# Editing a minibinder against a HicB family antitoxin

Our target was a type II toxin-antitoxin system HicB family antitoxin from Actinomycetes.

Target sequence: MVVGRPTYTALASRDGRWWLIRVPGLGHNPEDGIYTQARKRADIEPMARELIALCLEVAMDSFDVQVELPGRS

Starting binder: GSSNTVPLRIRVFRRVGDEVKFLDEFEVDIPRSSDKEILSKALDILLEKGFIKSPEEAKALLVKRKESKDGRSAFVIRNLKNGLSVNVIYKKN

Predicted complex (target, then binder):
């Protein structure tokens, strides 16, 4: 089995004037995930990428990040 | 080359049930220090700011050290009893 480039989902929601970013399945308790924050929507992906790379101890460019925001309608 | 200080970026969260709230973010410059000294200083700051209530709470924390391939390091600190979650991010280089 060939393990390809992984993709991690970063869940982002508003928490006051900040975006709260949660990456499920990582951290001390996989069900709780790991957390970071961003000031601007455009910063969500870079902040999530930094957190994932730290948590997994991998290179920042070795995976993809899919950002999921609250749905419309 | 290295500088005479290391900035610590500290991010504090609290999980209550299924919700996580961002509590605070701050940066503190400290003298160049070992990873153990960085953790000790971060815990002292968390006590000073009131995120940790006592030295007994500090001893009960779940702490992991992580290091990315690009030279960034972190302590991931959690109190599973009250939902506190703290990231302490720094560069050693």
């Amino acid at each position: 089995m060939v393990v390809g480039r992984p993709t991690y989902t970063a869940l982002a929601s508003r928490d006051g004037r900040w975006w709260l970013i949660r990456v499920p399945g990582l951290g001390h308790n996989p069900e709780d995930g790991i957390y970071t924050q961003a000031r601007k929507r455009a910063d969500i992906e870079p902040m999530a990428r930094e957190l994932i790379a730290l948590c997994l101890e991998v290179a920042m460019d070795s995976f993809d990040v899919q950002v999921e925001l609250p749905g419309r309608s | 080359g290295s500088s005479n200080t290391v900035p610590l970026r500290i991010r504090v969260f609290r999980r209550v049930g299924d919700e996580v709230k961002f509590l605070d973010e701050f940066e503190v410059d400290i003298p160049r220090s070992s990873d153990k000294e960085i953790l000790s200083k971060a815990l002292d700051i968390l006590l000073e700011k009131g995120f940790i209530k006592s030295p007994e709470e500090a001893k009960a924390l779940l702490v992991k050290r992580k290091e990315s391939k690009d030279g960034r390091s972190a302590f991931v600190i959690r109190n599973l009893k009250n939902g506190l979650s703290v990231n302490v991010i720094y560069k050693k280089n």

Every structure and binding effect you will meet here was inferred by computation, not observed in an experiment.

## V20→P + F22→H + E25→F + S73→A

With V20→P + F22→H + E25→F + S73→A, predicted binding was essentially unchanged. On the binder's second strand, H22 gave up the packing F22 had made against target W18, but F25 now reached that tryptophan, so one ring may have covered for another. P20 kept target Y35 and lost target L20. The starting binder remained the parent, our best design so far.

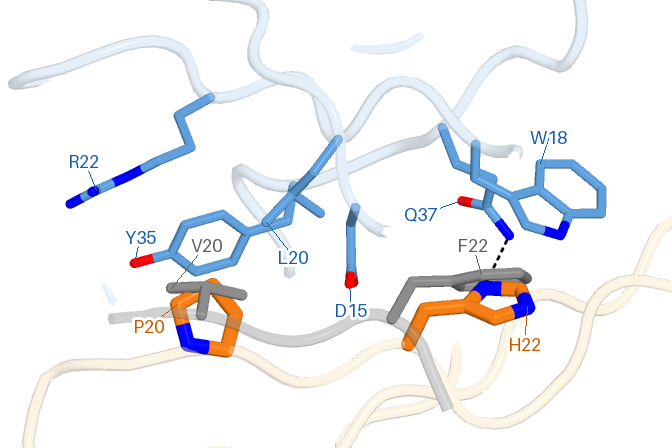
F22→H and V20→P near target W18, L20, Y35 and Q37, with old side chains gray, new ones orange and target residues blue. Here and below, any dashes link polar atoms that lie close in one sampled model; a bond that most other predictions lack is treated as absent in the text.

## R11→V + F13→T + K64→M + R72→K

R11→V + F13→T + K64→M + R72→K underperformed in silico and was set aside. The model could not place this binder reliably, so our clues came from the parent. There, F13 lay against target L20, Y35 and T36, while R11 and R72 paired with target E50. Losing the large ring was one plausible cost.

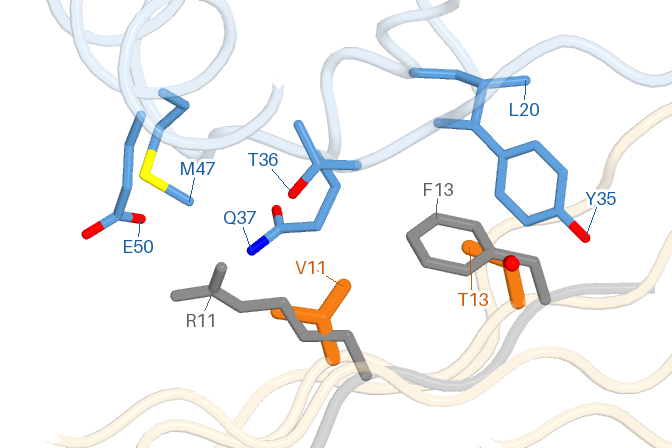
F13→T and R11→V beside target L20, Y35, Q37 and E50.

## L62→E + V76→L

L62→E + V76→L was predicted to bind more tightly, and became the parent. On the binder's fourth strand, valine had made no lasting contact, whereas leucine, a carbon longer, reached target I34. E62 rested against target H28, as L62 had. The added hydrophobic contact was a reasonable explanation, though neither edit was tried alone.

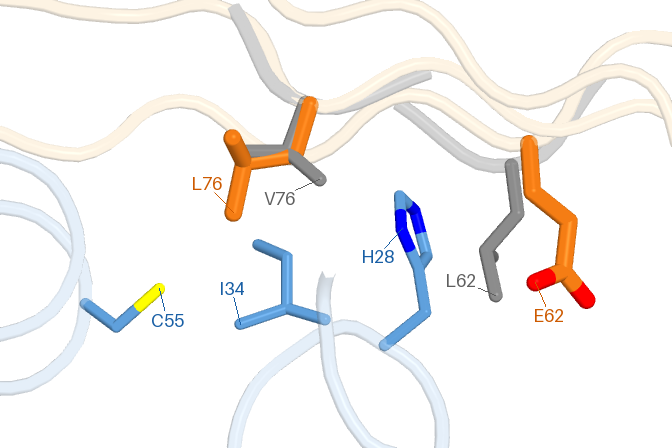
L62→E and V76→L with target H28, I34 and C55.

## R11→E + K21→R + R65→I + S85→R

R11→E + K21→R + R65→I + S85→R outperformed the parent in silico by a wide margin. Follow the charges here. On the first strand, position 11 traded a salt bridge to target E50 for hydrogen bonds to target T36 and Q37, both able to donate to a carboxylate. On the fifth, position 85 traded packing against target Y35 for a salt bridge to target D32.

R21 only grazed target D15, where lysine had formed a salt bridge, and I65 hardly met the target. That suggested better polar pairing at 11 and 85, without separating their contributions. All four edits went forward.

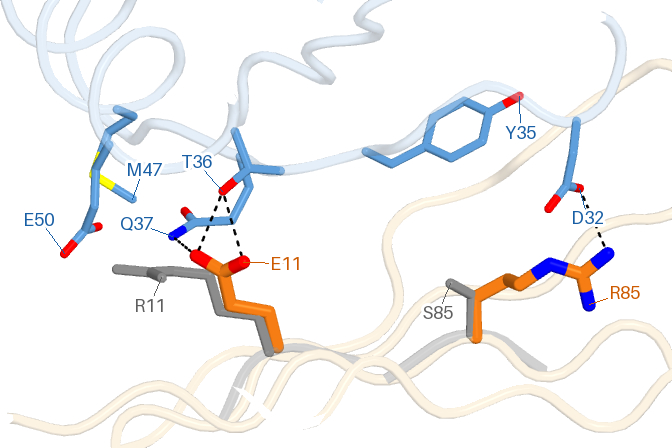
R11→E and S85→R among target D32, Y35, T36, Q37 and E50.

## E25→S + E67→L + L76→M

E25→S + E67→L + L76→M left predicted binding about the same, so the parent stayed. M76 lay against target L54 and C55 instead of I34, perhaps an even exchange of hydrophobic contacts. S25 kept target Q37 and added W18. Position 67 held target E57 through its own backbone, a hydrogen bond that survived the change of side chain.

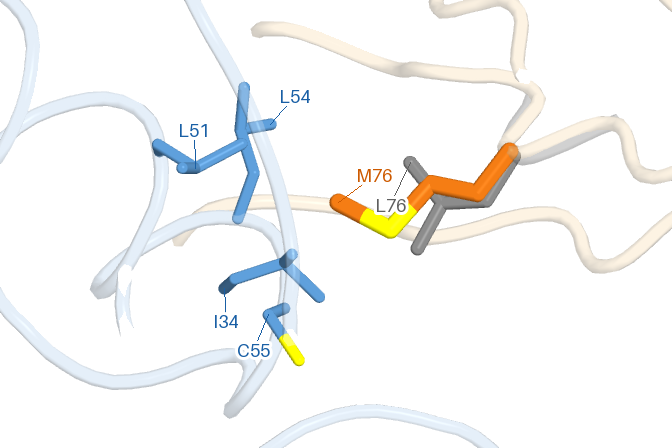
L76→M near target I34, L51, L54 and C55.

## E25→Y + K66→R + K69→M + R85→H

Predicted binding was sharply reduced by E25→Y + K66→R + K69→M + R85→H, and the edits were dropped. The parent's K66 and K69 had lain along target L54, C55 and E57 through A59; neither replacement held on. H85, shorter than arginine and mostly uncharged, lost the salt bridge to target D32, and Y25 only brushed target Q37. The whole binder also shifted, making it hard to blame any single edit.

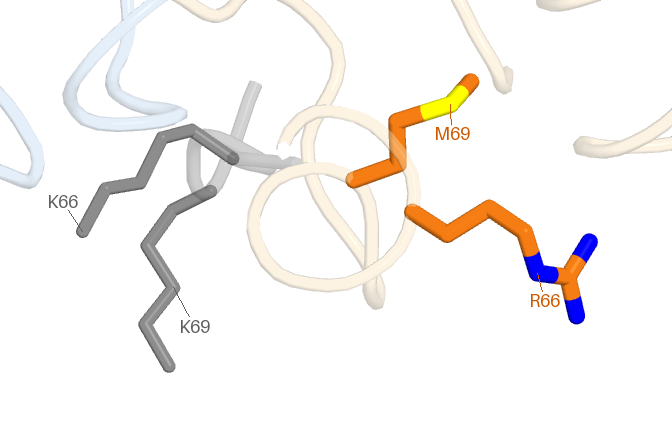
K69→M and K66→R, with the old binder overlaid on the new pose and no target residue near enough to draw.

## R9→M + R78→D

R9→M + R78→D was far less likely to bind, by the model, and was not kept. Binder R9 had formed a salt bridge with target E50, and binder R78 with target D32. Methionine offered no charge, and aspartate brought a negative one toward an acidic patch. Lost charge pairing probably outweighed a new salt bridge from binder K66 to target E57.

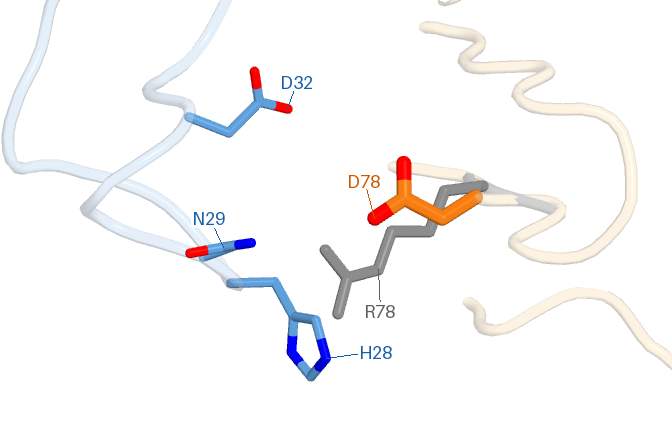
R78→D beside target H28, N29 and D32.

## F13→A + I89→L

F13→A + I89→L was predicted to diminish binding greatly, so the parent stood. Picture the ring of F13 spread across target L20, Y35, T36 and Q37: alanine's methyl group held none of them. Meanwhile, L89 only skimmed target L54, where isoleucine had packed. The missing ring looked like the larger loss, but both could have mattered.

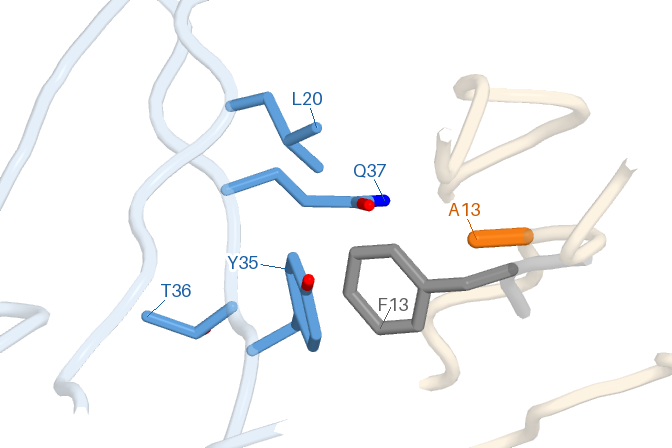
F13→A facing target L20, Y35, T36 and Q37.

## R15→E + E62→I + S68→N

For R15→E + E62→I + S68→N, predicted binding was about level, and the parent was retained. E15 lost the salt bridge to target D32, and I62 the hydrogen bond to target H28. N68 sat against target A53 and L54, as serine had. Either the lost bonds mattered little, or new contacts from binder R85 to target G33 and Y35 compensated.

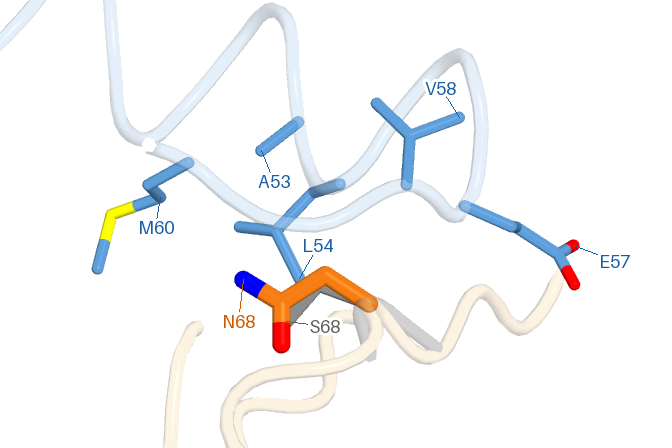
S68→N near target A53, L54 and V58.

## E11→L + R21→N + D70→M

E11→L + R21→N + D70→M underperformed heavily in silico and was discarded. No trustworthy arrangement of the complex emerged. In the parent, E11 had hydrogen-bonded to target T36 and Q37, and the loop residue D70 to the backbone of target M60, while R21 made only glancing contact. Hydrophobic replacements could not reproduce those bonds, which may explain the decline.

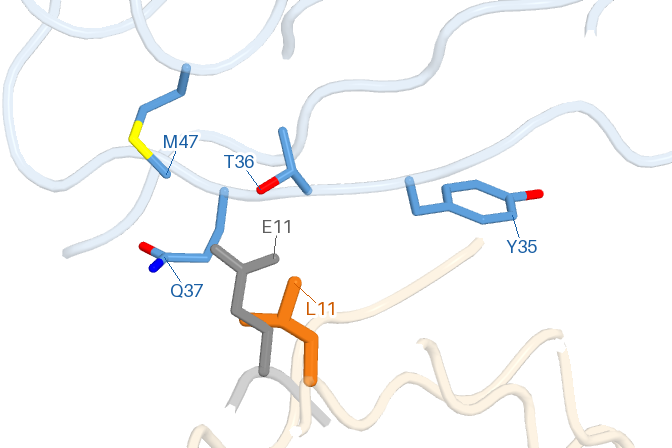
E11→L with target Y35, T36, Q37 and M47.

## E11→D + V20→L + E25→H

E11→D + V20→L + E25→H was predicted to bind more weakly and went no further. D11 kept the charge and the hydrogen bond to target Q37 but, being shorter, missed target T36. Binder L20 added packing against the target's own L20, and H25 against target W18. Reach at position 11 may therefore have mattered, although binder R15 also came close to the like-charged target R22.

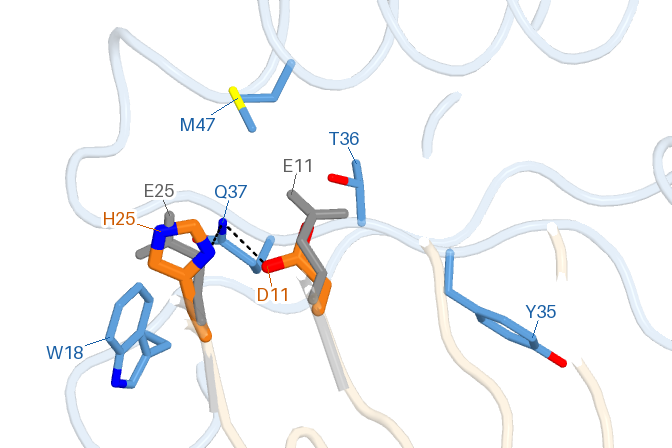
E11→D and E25→H near target W18, T36 and Q37.

## E27→F + A58→Y + S73→A

Predicted binding was improved by E27→F + A58→Y + S73→A, which became the parent. Here the contacts offered no clear explanation. Binder positions 27, on the second strand, and 58, on the second helix, had no persistent target contact before or after, and 73 still only grazed target L54. Elsewhere, binder E25 gained a hydrogen bond to target Q37, while binder D70 lost its bond to target M60.

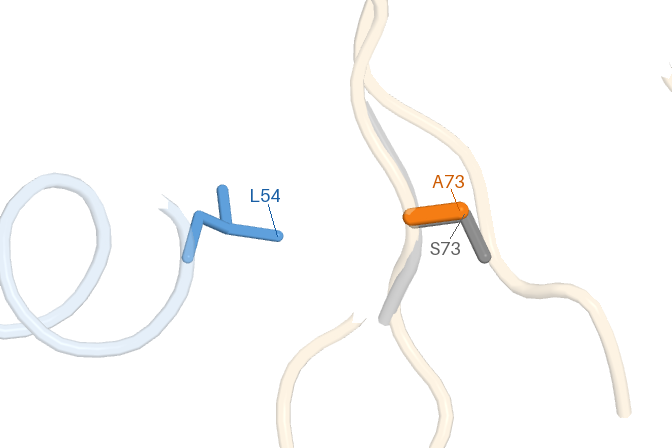
S73→A beside target L54.

## R15→E + K41→S + L80→D

R15→E + K41→S + L80→D roughly matched the parent in silico and was not adopted. Binder positions 41 and 80 stayed out of steady contact. At 15, a salt bridge to target D32 gave way to neighboring negative charges. You might expect a penalty, but perhaps binder R78 and R85 already satisfied that aspartate.

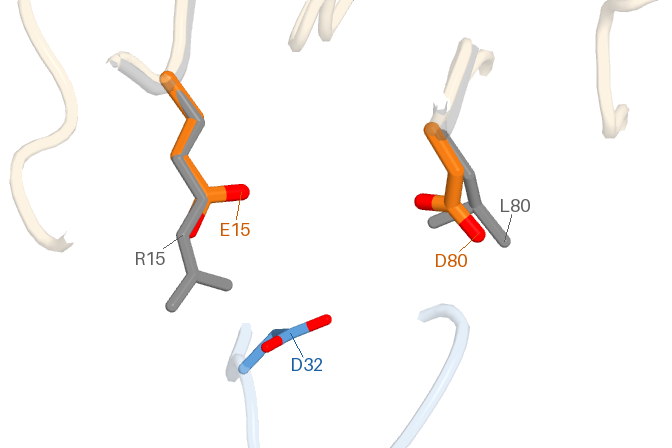
R15→E and L80→D, shown with target D32.

## F13→Y + E25→Q + A73→M + R78→M

By the model, F13→Y + E25→Q + A73→M + R78→M was much less likely to bind, and the parent stayed. Without a dependable pose, we could only infer why. Tyrosine added a hydroxyl that the patch around target L20 and Y35 may not have accommodated, and M78 could not replace arginine's salt bridge to target D32. The other edits could also have contributed.

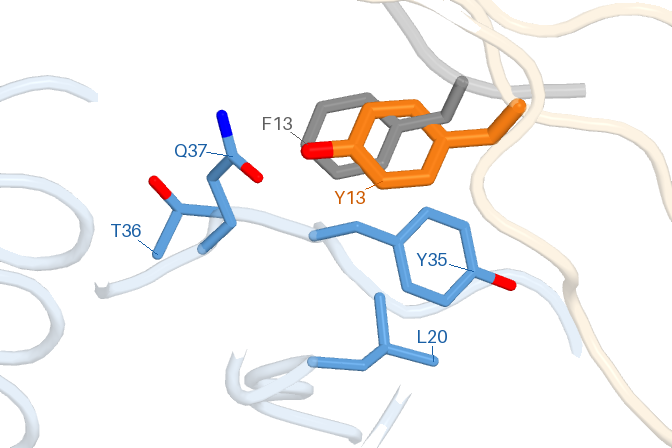
F13→Y with target L20, Y35, T36 and Q37.

## F13→V + F22→M + V63→N + L76→K

F13→V + F22→M + V63→N + L76→K was predicted to bind far more weakly and was left behind. Its placement was uncertain. The edits removed the rings that had covered target Y35 and W18, and put a charge where leucine had met target I34. Together, they probably stripped away too much hydrophobic packing.

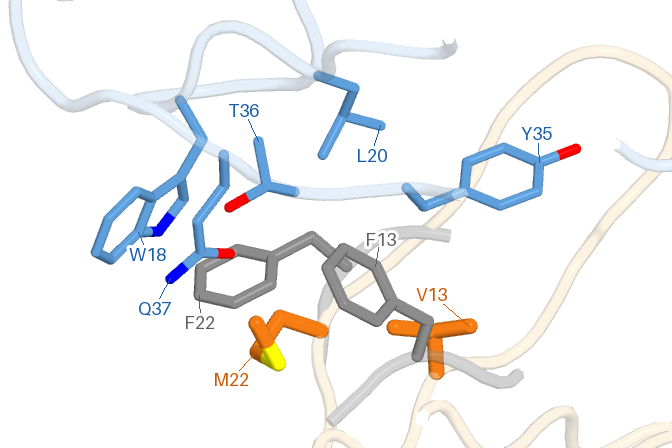
F22→M and F13→V near target W18, L20, Y35 and Q37.

## S2→N + V16→I

S2→N + V16→I made no appreciable difference to predicted binding, and the parent was kept. Neither binder position, one in a loop and one on the first strand, engaged the target steadily before or after, so these mild changes presumably had little to disturb.

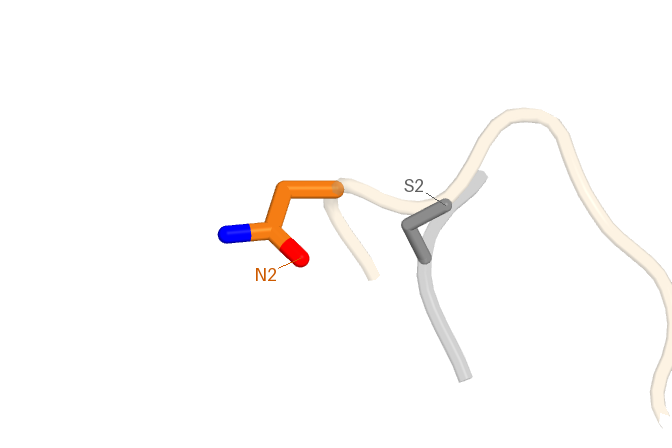
S2→N, with the old binder superimposed on the new pose and no target residue within drawing range.

## R15→E + V63→I + N82→T

With R15→E + V63→I + N82→T, predicted binding was effectively unchanged, and the edits were not carried forward. I63 brushed target H28 as valine had, and loop position 82 still found no steady partner. E15 again sat near target D32 without evident cost, supporting the idea that the salt bridge from R15 was dispensable.

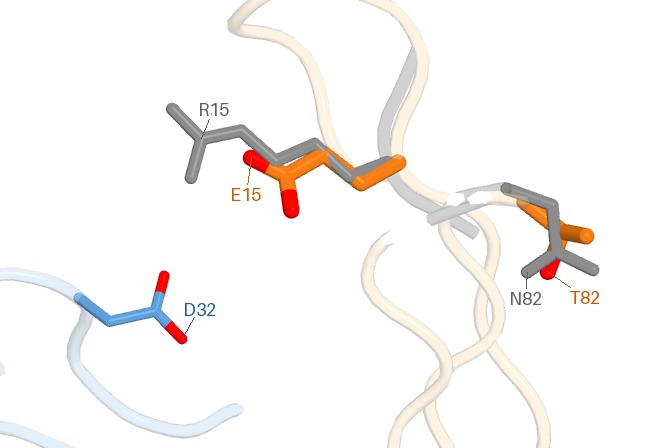
R15→E and N82→T, shown with target D32.

## R11→E + K21→R + E27→F + A58→Y + L62→E + R65→I + S73→A + V76→L + S85→R

These accumulated edits made up the best design overall. It far outperformed the starting binder in silico, and its interface was predicted with confidence.

Final binder: GSSNTVPLRIEVFRRVGDEVRFLDEFFVDIPRSSDKEILSKALDILLEKGFIKSPEEYKALEVKIKESKDGRAAFLIRNLKNGLRVNVIYKKN

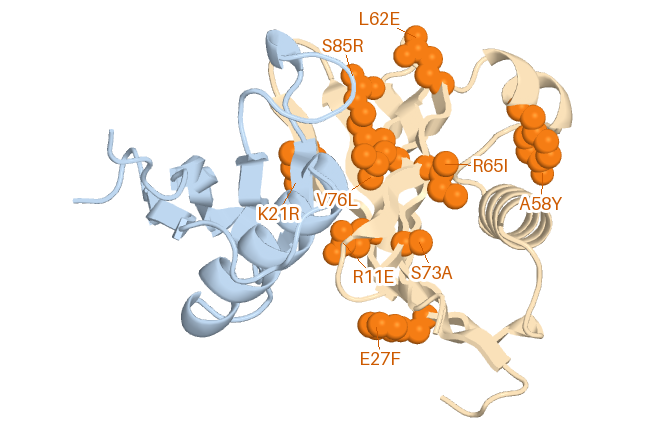
The whole final complex, with the target pale blue, the binder pale orange and side chains that differ from the start as orange spheres.

So what did this target want from a binder? Because the edits came in groups, each preference is an inference. First, the predictions favored hydrophobic cover: phenylalanine at binder position 13 over target L20 and Y35, an aromatic ring such as F22 against target W18, leucine or methionine at 76, and I89 against target L54.

Second, they favored polar groups with the appropriate reach and charge. Glutamate at binder position 11 spanned target T36 and Q37. Arginines at 9 and 72 met target E50, and those at 78 and 85 met target D32. Lysines at 66 and 69 lay along the target stretch from L54 to A59.

Binder position 15 tolerated even a charge reversal, so not every salt bridge appeared to count equally. What the predictions disfavored were designs that replaced F13, shortened E11 or made it hydrophobic, put a charge at 76, exchanged K66 and K69, or gave up the arginines at 9, 78 or 85.